Researcher: This site on proteasome assembly chaperone 4 from Thripinae is a stretch of strands rich in leucines and aromatics, bordered by loops and charged residues. How does a minibinder cover the greasy surface while satisfying the polar groups around it?

The target sequence is: MEIATIEYCEPKIFSHGFQLKACDQAFIIKTLKLEKGLFLWIGSTSQPVLEDLALSMGTPYGKDPLQTKLLGDVLNMTSMNLASRLSKKLDKPVYVSFNLDCDKMSLPVIEAGIVEELKKFPHLF

The starting binder is: MKLNLDDLDDDNAALVLDWAARDAAEIVRAFRELDDEDGEEFKEALDELADMLDEAIDEYYRRRRH

Computed backbone of the complex, before any changes:
């Protein structure tokens, strides 16, 4: 079975990649625009791992979003907090995989950079 | 490593597993279609994630049934 190139042409780019600098460190951010959500991977090119995954999404049960760490150390709240803020901003489920050991002061810079990229290319999010 | 579902109540766990059946497959497919130079290790990591999701879904329903 093969997927004909017809569908390949129209949505060939489901991903977007960009780089940010925070606290003298460069970060790679890769995004996947999903049919009903967004997936973000944040890490470095030297160690492209996926060992952390958080999800934030709305639920039919209340006003508060569901926030959970699906993979990784539950004591590290970074990916869950970022997923929650982006999910509220985009009004859709957001998955965040955060694979860096970075200073907590870098996190606002990383989030601001993601928001700026969202403003530049909103159709990629 | 395995999914952390123990912290969720039953209604929220069901939502996560419904997500897992749909969005995770889409994530894996999209990454496999990437023409990305550093994507090979990502594709392997995503295949492992898909396996962990399948295992977690099976374990969740098995425990609920006793």
């Amino acid at each position: 079975m093969e997927i004909a190139t017809i569908e390949y042409c129209e949505p060939k780019i489901f991903s977007h990649g960009f780089q940010l600098k925070a606290c003298d460190q460069a970060f790679i951010i890769k995004t996947l625009k999903l049919e009903k959500g967004l997936f973000l991977w944040i890490g470095s090119t030297s160690q492209p791992v996926l060992e952390d995954l958080a999800l934030s999404m709305g639920t039919p049960y209340g006003k508060d979003p569901l926030q959970t760490k699906l993979l990784g150390d539950v004591l590290n709240m970074t990916s869950m907090n970022l997923a929650s803020r982006l999910s509220k901003k985009l009004d859709k489920p957001v998955y965040v995989s955060f694979n860096l050991d970075c200073d907590k002061m870098s996190l606002p810079v990383i989030e601001a950079g993601i928001v700026e990229e969202l403003k530049k290319f909103p159709h990629l999010f | 490593m395995k999914l952390n579902l123990d912290d969720l109540d039953d209604d929220n766990a069901a939502l996560v597993l419904d997500w897992a059946a749909r969005d995770a497959a889409e994530i894996v497919r999209a990454f496999r279609e990437l023409d990305d130079e550093d994507g090979e290790e990502f594709k392997e990591a995503l295949d492992e994630l898909a396996d962990m999701l399948d295992e977690a879904i099976d374990e969740y329903y098995r425990r609920r049934r006793h």

Modeller: We can examine mutations in the binder, comparing each trial with the template, the best design so far. The structures, and every verdict on whether binding rises, falls or holds, are computed rather than measured.

Researcher: What does Asp23Val/Glu41Leu do?

Modeller: It ranks lower, and the binder cannot be placed reliably. In the template, Asp23 in helix 1 touches target Leu34 and hydrogen-bonds to target Tyr95, while Glu41 in helix 2 meets target Pro48. Valine cannot make that bond, but either mutation could be responsible.

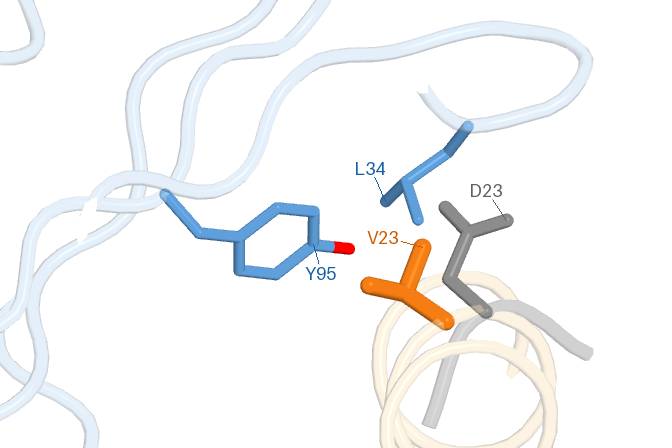
Asp23Val near target Leu34 and Tyr95, with the old side chain gray, the new one orange and target residues blue. In every panel, a dashed line is a polar contact in that particular model; the discussion ignores those that don't recur across predictions.

Researcher: And Asp23Gln alone?

Modeller: That is predicted to be harmful, again leaving the placement uncertain. Glutamine can hydrogen-bond, so the target's Tyr95 may favor aspartate's shorter reach or its charge.

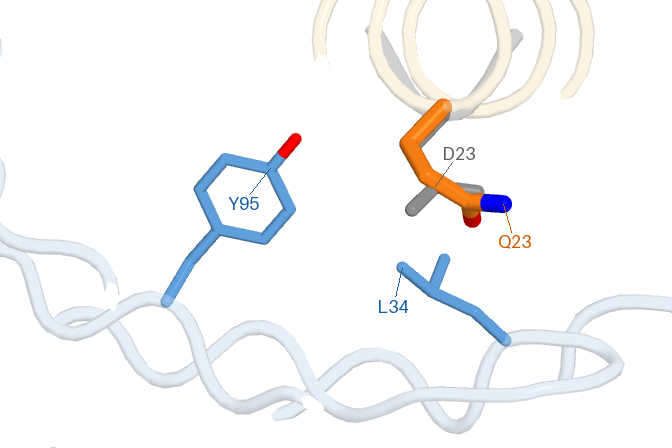
Asp23Gln with target Leu34 and Tyr95.

Researcher: What about Leu15Trp, in helix 1?

Modeller: It ranks about the same. Leucine lies against the target's Thr59, Pro60 and Tyr61. Tryptophan gives up Tyr61 but reaches target Met57 and hydrogen-bonds to the backbone of target Gly58, apparently an even trade.

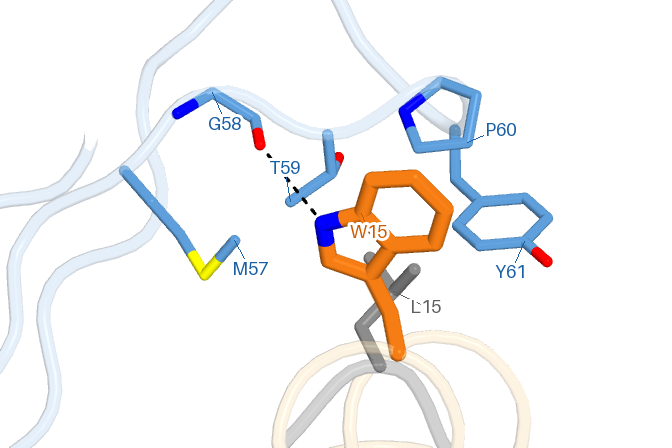
Leu15Trp beside target residues Met57 through Tyr61.

Researcher: Asp36Phe, in the loop between the helices?

Modeller: The prediction is that it is harmless. Aspartate has no steady partner, and the ring's new contact with target Lys30 brings no evident gain.

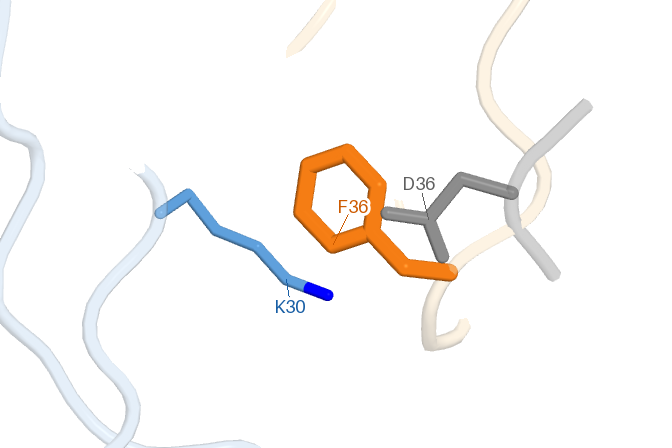
Asp36Phe with target Lys30.

Researcher: How does Met1Leu fare?

Modeller: The ranking hardly moves. Both hydrophobic side chains touch target Leu71 from the binder's N-terminal loop, though binder Leu34 loses contact with target Ser15.

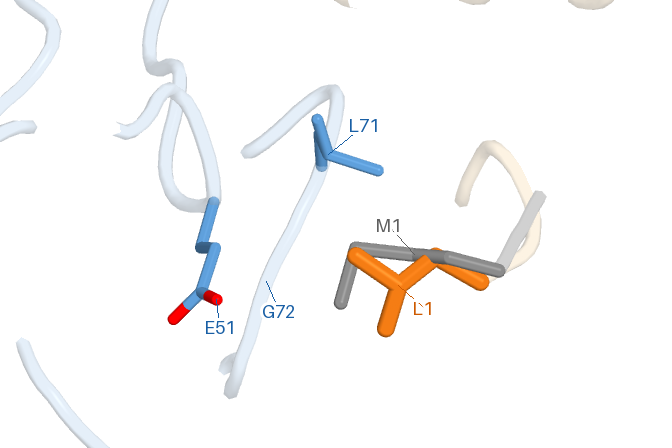
Met1Leu near target Glu51, Leu71 and Gly72.

Researcher: And Glu33Leu, in helix 1?

Modeller: It is predicted to be harmless. Neither side chain steadily engages the target. Binder Asn4 loses its hydrogen bonds to the backbone of target Lys69 and Gly72, without apparent cost.

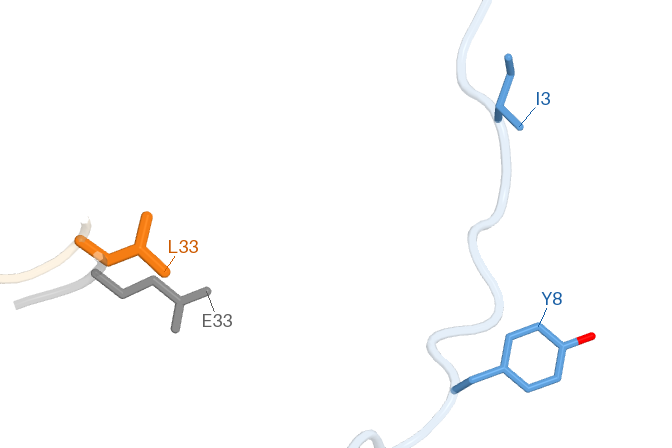
Glu33Leu with target Ile3 and Tyr8.

Researcher: What happens with Met1Arg?

Modeller: It ranks higher and becomes the template. Arginine keeps the contact with target Leu71 and adds a hydrogen bond to the backbone of target Leu50, which neither methionine nor leucine makes. That may outweigh losing the same Asn4 bonds and binder Leu34's contact with target Ser15.

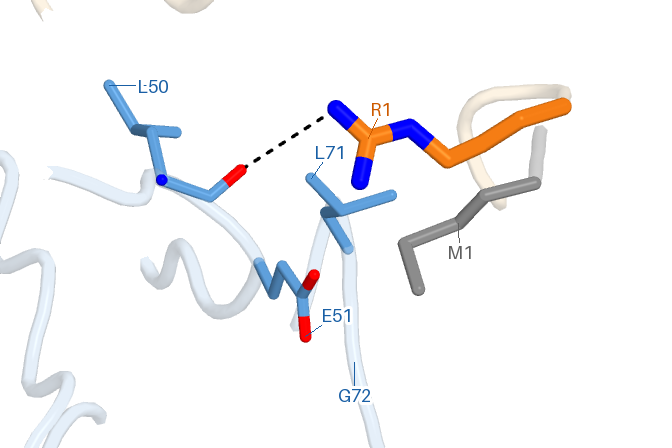
Arg replacing Met1, near target Leu50, Glu51, Leu71 and Gly72.

Researcher: What about Leu3Met?

Modeller: It is predicted to be harmful, and no dependable binding position emerges. Leu3 only grazes target Leu70 in this template, so the contacts explain little.

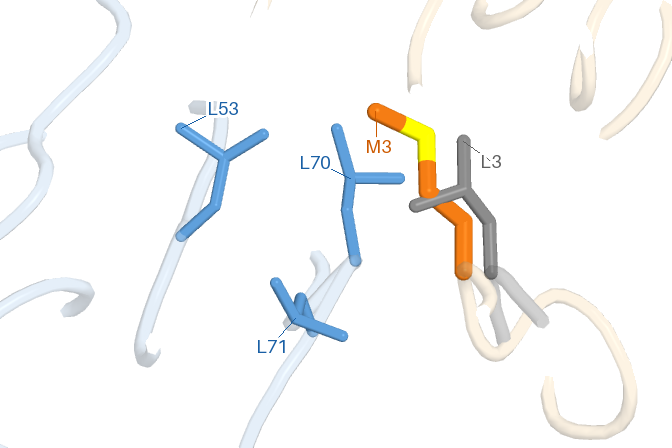
Leu3Met with target Leu53, Leu70 and Leu71.

Researcher: And Leu5His, in the same loop?

Modeller: This ranks lower, with the binder's placement in doubt. Leu5 also just brushes target Leu70. A polar ring might disturb the loop's own packing, but that is conjecture.

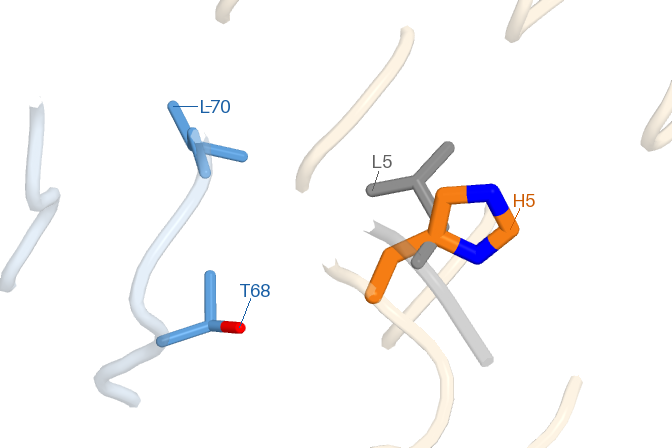
Leu5His near target Thr68 and Leu70.

Researcher: What does Arg1Lys do?

Modeller: It is predicted to be helpful and is carried forward. Lysine keeps both the bond to target Leu50's backbone and the contact with target Leu71, so local contacts don't explain the gain. Elsewhere, binder Ala30, Asp38 and Glu41 gain interactions with target Ile13, Lys30 and Thr45, respectively, while binder Val16 and Ile27 lose hydrophobic contacts.

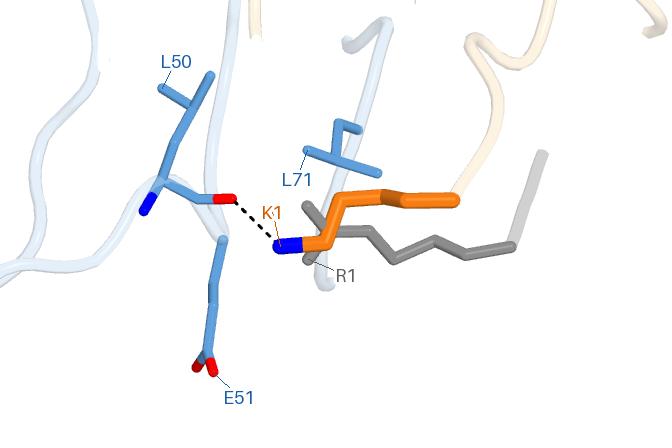
Arg1Lys with target Leu50, Glu51 and Leu71.

Researcher: Asp11Gly, in helix 1?

Modeller: That ranks far lower. Aspartate rests against target Tyr61, whereas glycine makes no steady contact, and other contacts rearrange. Glycine also tends to destabilize helices, which could add to the damage.

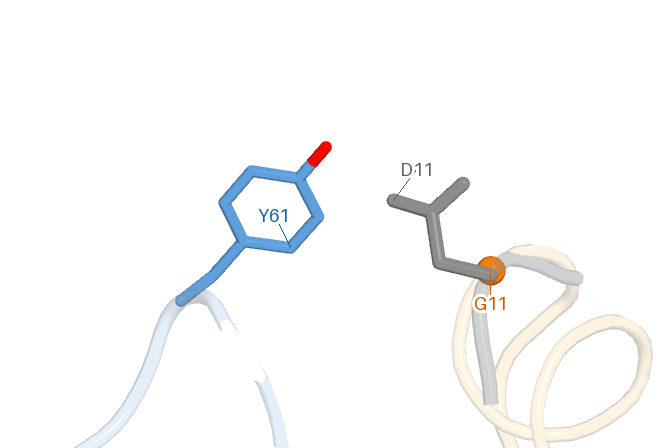
Asp11Gly with target Tyr61.

Researcher: How about Arg29Trp, further along that helix?

Modeller: It ranks lower. Tryptophan keeps arginine's contact with target Ile13 and adds target Pro11, but binder Asp38, Glu41 and Phe42 each lose an interaction. Binder Arg22 also approaches the like-charged target Lys36. The bulky ring may shift the binder unfavorably.

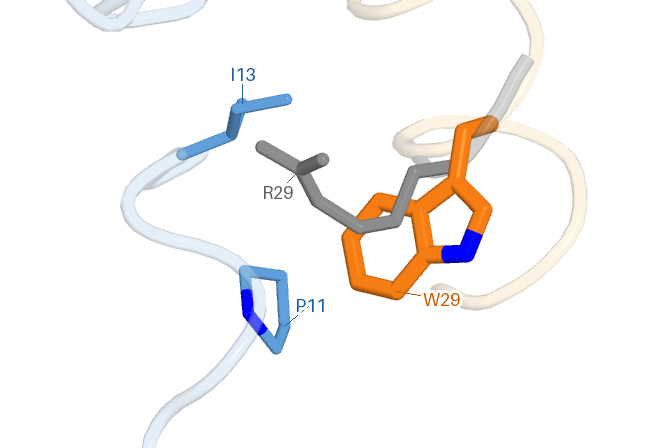
Arg29Trp beside target Pro11 and Ile13.

Researcher: And Ala45Ile, in helix 2?

Modeller: It ranks higher, giving a new template. Alanine reaches only the target's Trp41, while isoleucine also meets its Phe39, Pro48 and Leu50. The larger side chain probably fills spare room in this hydrophobic patch. Binder Leu3 and Val16 regain contacts, though Glu41 and Phe42 each lose one.

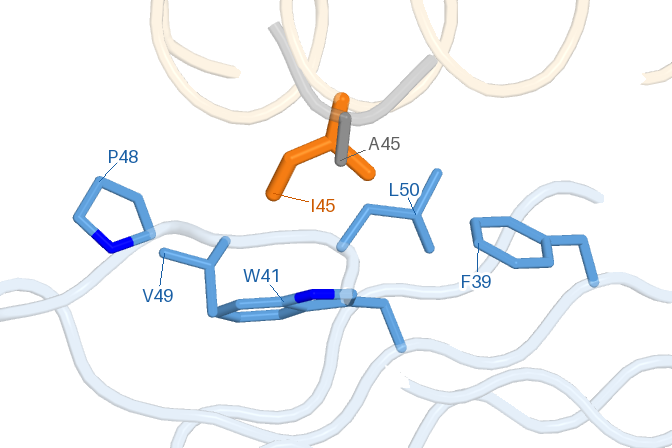
Ala45Ile among target Phe39, Trp41, Pro48, Val49 and Leu50.

Researcher: What does Lys1Arg do in this template?

Modeller: It is predicted to be harmful. Arginine keeps the bond to target Leu50's backbone but here loses target Leu71. Lysine ranks above arginine in both settings, perhaps because its slimmer tip fits more easily.

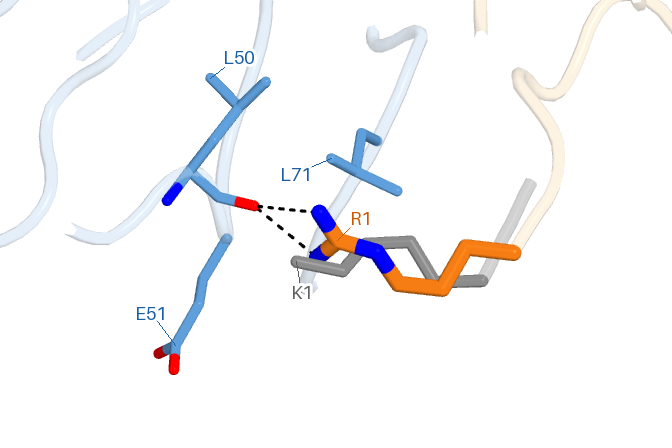
Lys1Arg near target Leu50, Glu51 and Leu71.

Researcher: What about Leu8Tyr, just before helix 1?

Modeller: The design ranks far lower and has no trustworthy placement. Leucine sits against target Thr68, where a long, rigid aromatic side chain may not fit.

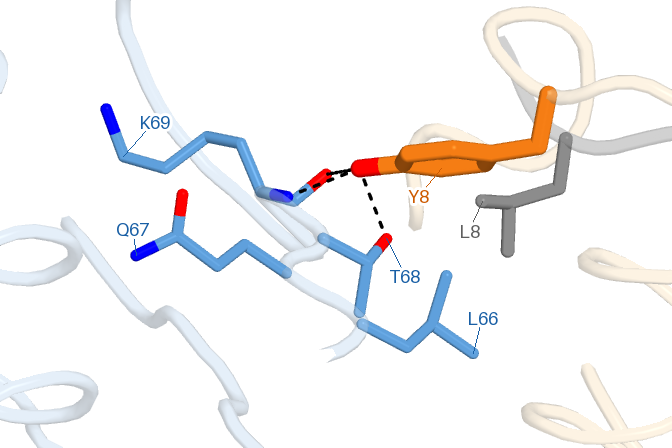
Leu8Tyr beside target residues Leu66 through Lys69.

Researcher: And Asn4Ala/Glu41Gln?

Modeller: The pair is predicted to be very harmful. Ala4 preserves the backbone-to-backbone bond with target Leu70, and Gln41 keeps target Pro48 while adding a bond to target Thr45's backbone. Binder Phe42 gains target Leu32, and binder Val16 loses target Leu66. These changes hardly explain so large a fall, and neither mutation can be singled out.

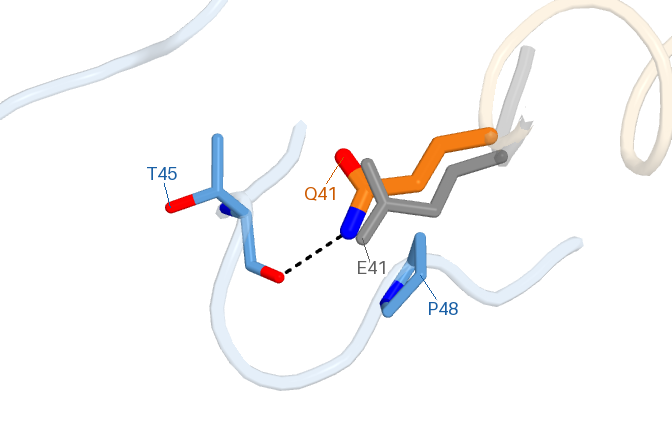
Glu41Gln with target Thr45 and Pro48.

Researcher: How does Trp19Leu fare, in helix 1?

Modeller: It ranks higher and joins the template. Both side chains touch the target's Met57 and Pro93, but leucine exchanges target Lys36 for target Leu55. It plausibly nestles better among these hydrophobic residues, even though binder Leu15 loses target Met57 and binder Arg22 nears target Lys36.

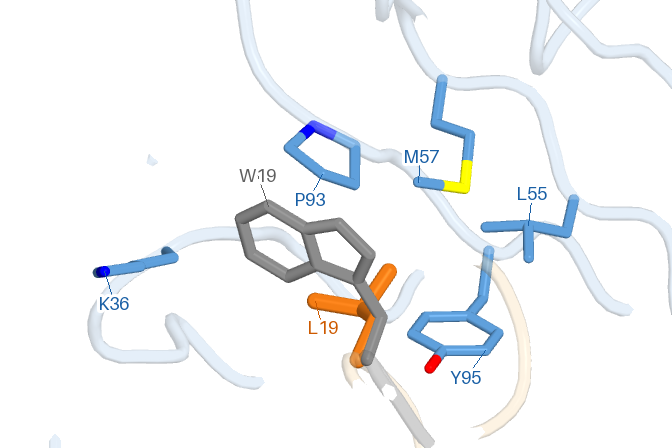
Trp19Leu among target Lys36, Leu55, Met57, Pro93 and Tyr95.

Researcher: What about Phe42Trp/Met52Leu, both in helix 2?

Modeller: Together they are predicted to be helpful, and both are kept. Trp42 retains phenylalanine's contacts with the target's Lys30, Thr31 and Phe39, adds its Trp41 and hydrogen-bonds to its Ser15, as an indole NH can. Leu52 keeps target Leu50 but drops target Leu71. Binder Ile27 and Leu49 gain hydrophobic contacts, while binder Leu34 and Asp38 release target Ser15 and Arg29 releases target Ile13. The credit cannot be divided between the mutations.

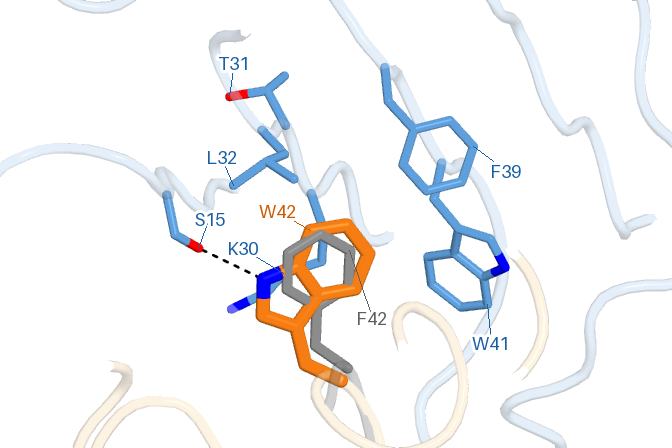
Phe42Trp with target Ser15, Lys30, Thr31, Leu32, Phe39 and Trp41.

Researcher: Which design is best overall?

Modeller: The one carrying Met1Lys/Trp19Leu/Phe42Trp/Ala45Ile/Met52Leu. It ranks far higher than the start, and its interface is predicted with confidence.

Its sequence is: KKLNLDDLDDDNAALVLDLAARDAAEIVRAFRELDDEDGEEWKEILDELADLLDEAIDEYYRRRRH

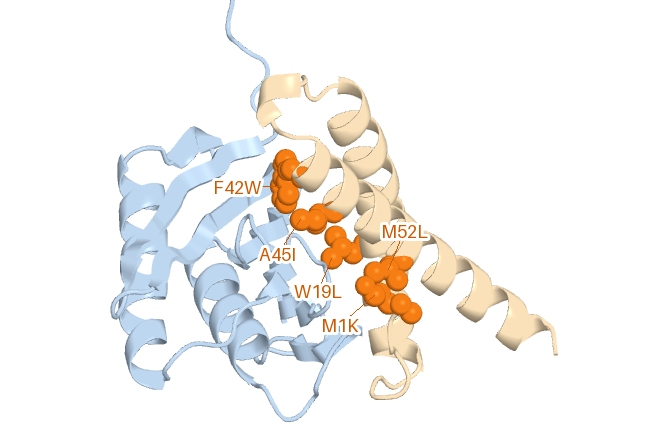
The final complex, with the target pale blue, the binder pale orange and side chains that differ from the start as orange spheres.

Researcher: So what does this target want from a binder?

Modeller: The predictions favor well-fitted hydrophobic side chains over the strands. In the binder, that means Leu19 against target Leu55, Met57 and Pro93, and Ile45 against target Phe39, Trp41 and Pro48. Binder Val16, Ile27, Leu46 and Leu49 extend that cover, and Trp42 with Leu52 is favored as a pair.

Among polar residues, they favor binder Lys1 bonding to target Leu50's backbone, Asp23 bonding to target Tyr95, and Asp11 against target Tyr61. They also favor keeping the binder's leucines at 3, 5 and 8, and disfavor changing Asn4 and Glu41 together to alanine and glutamine.

Avoid glycine at binder position 11, and avoid adding bulk for its own sake: new aromatic rings bring no predicted gain at 15 or 36 and rank lower at 8 and 29.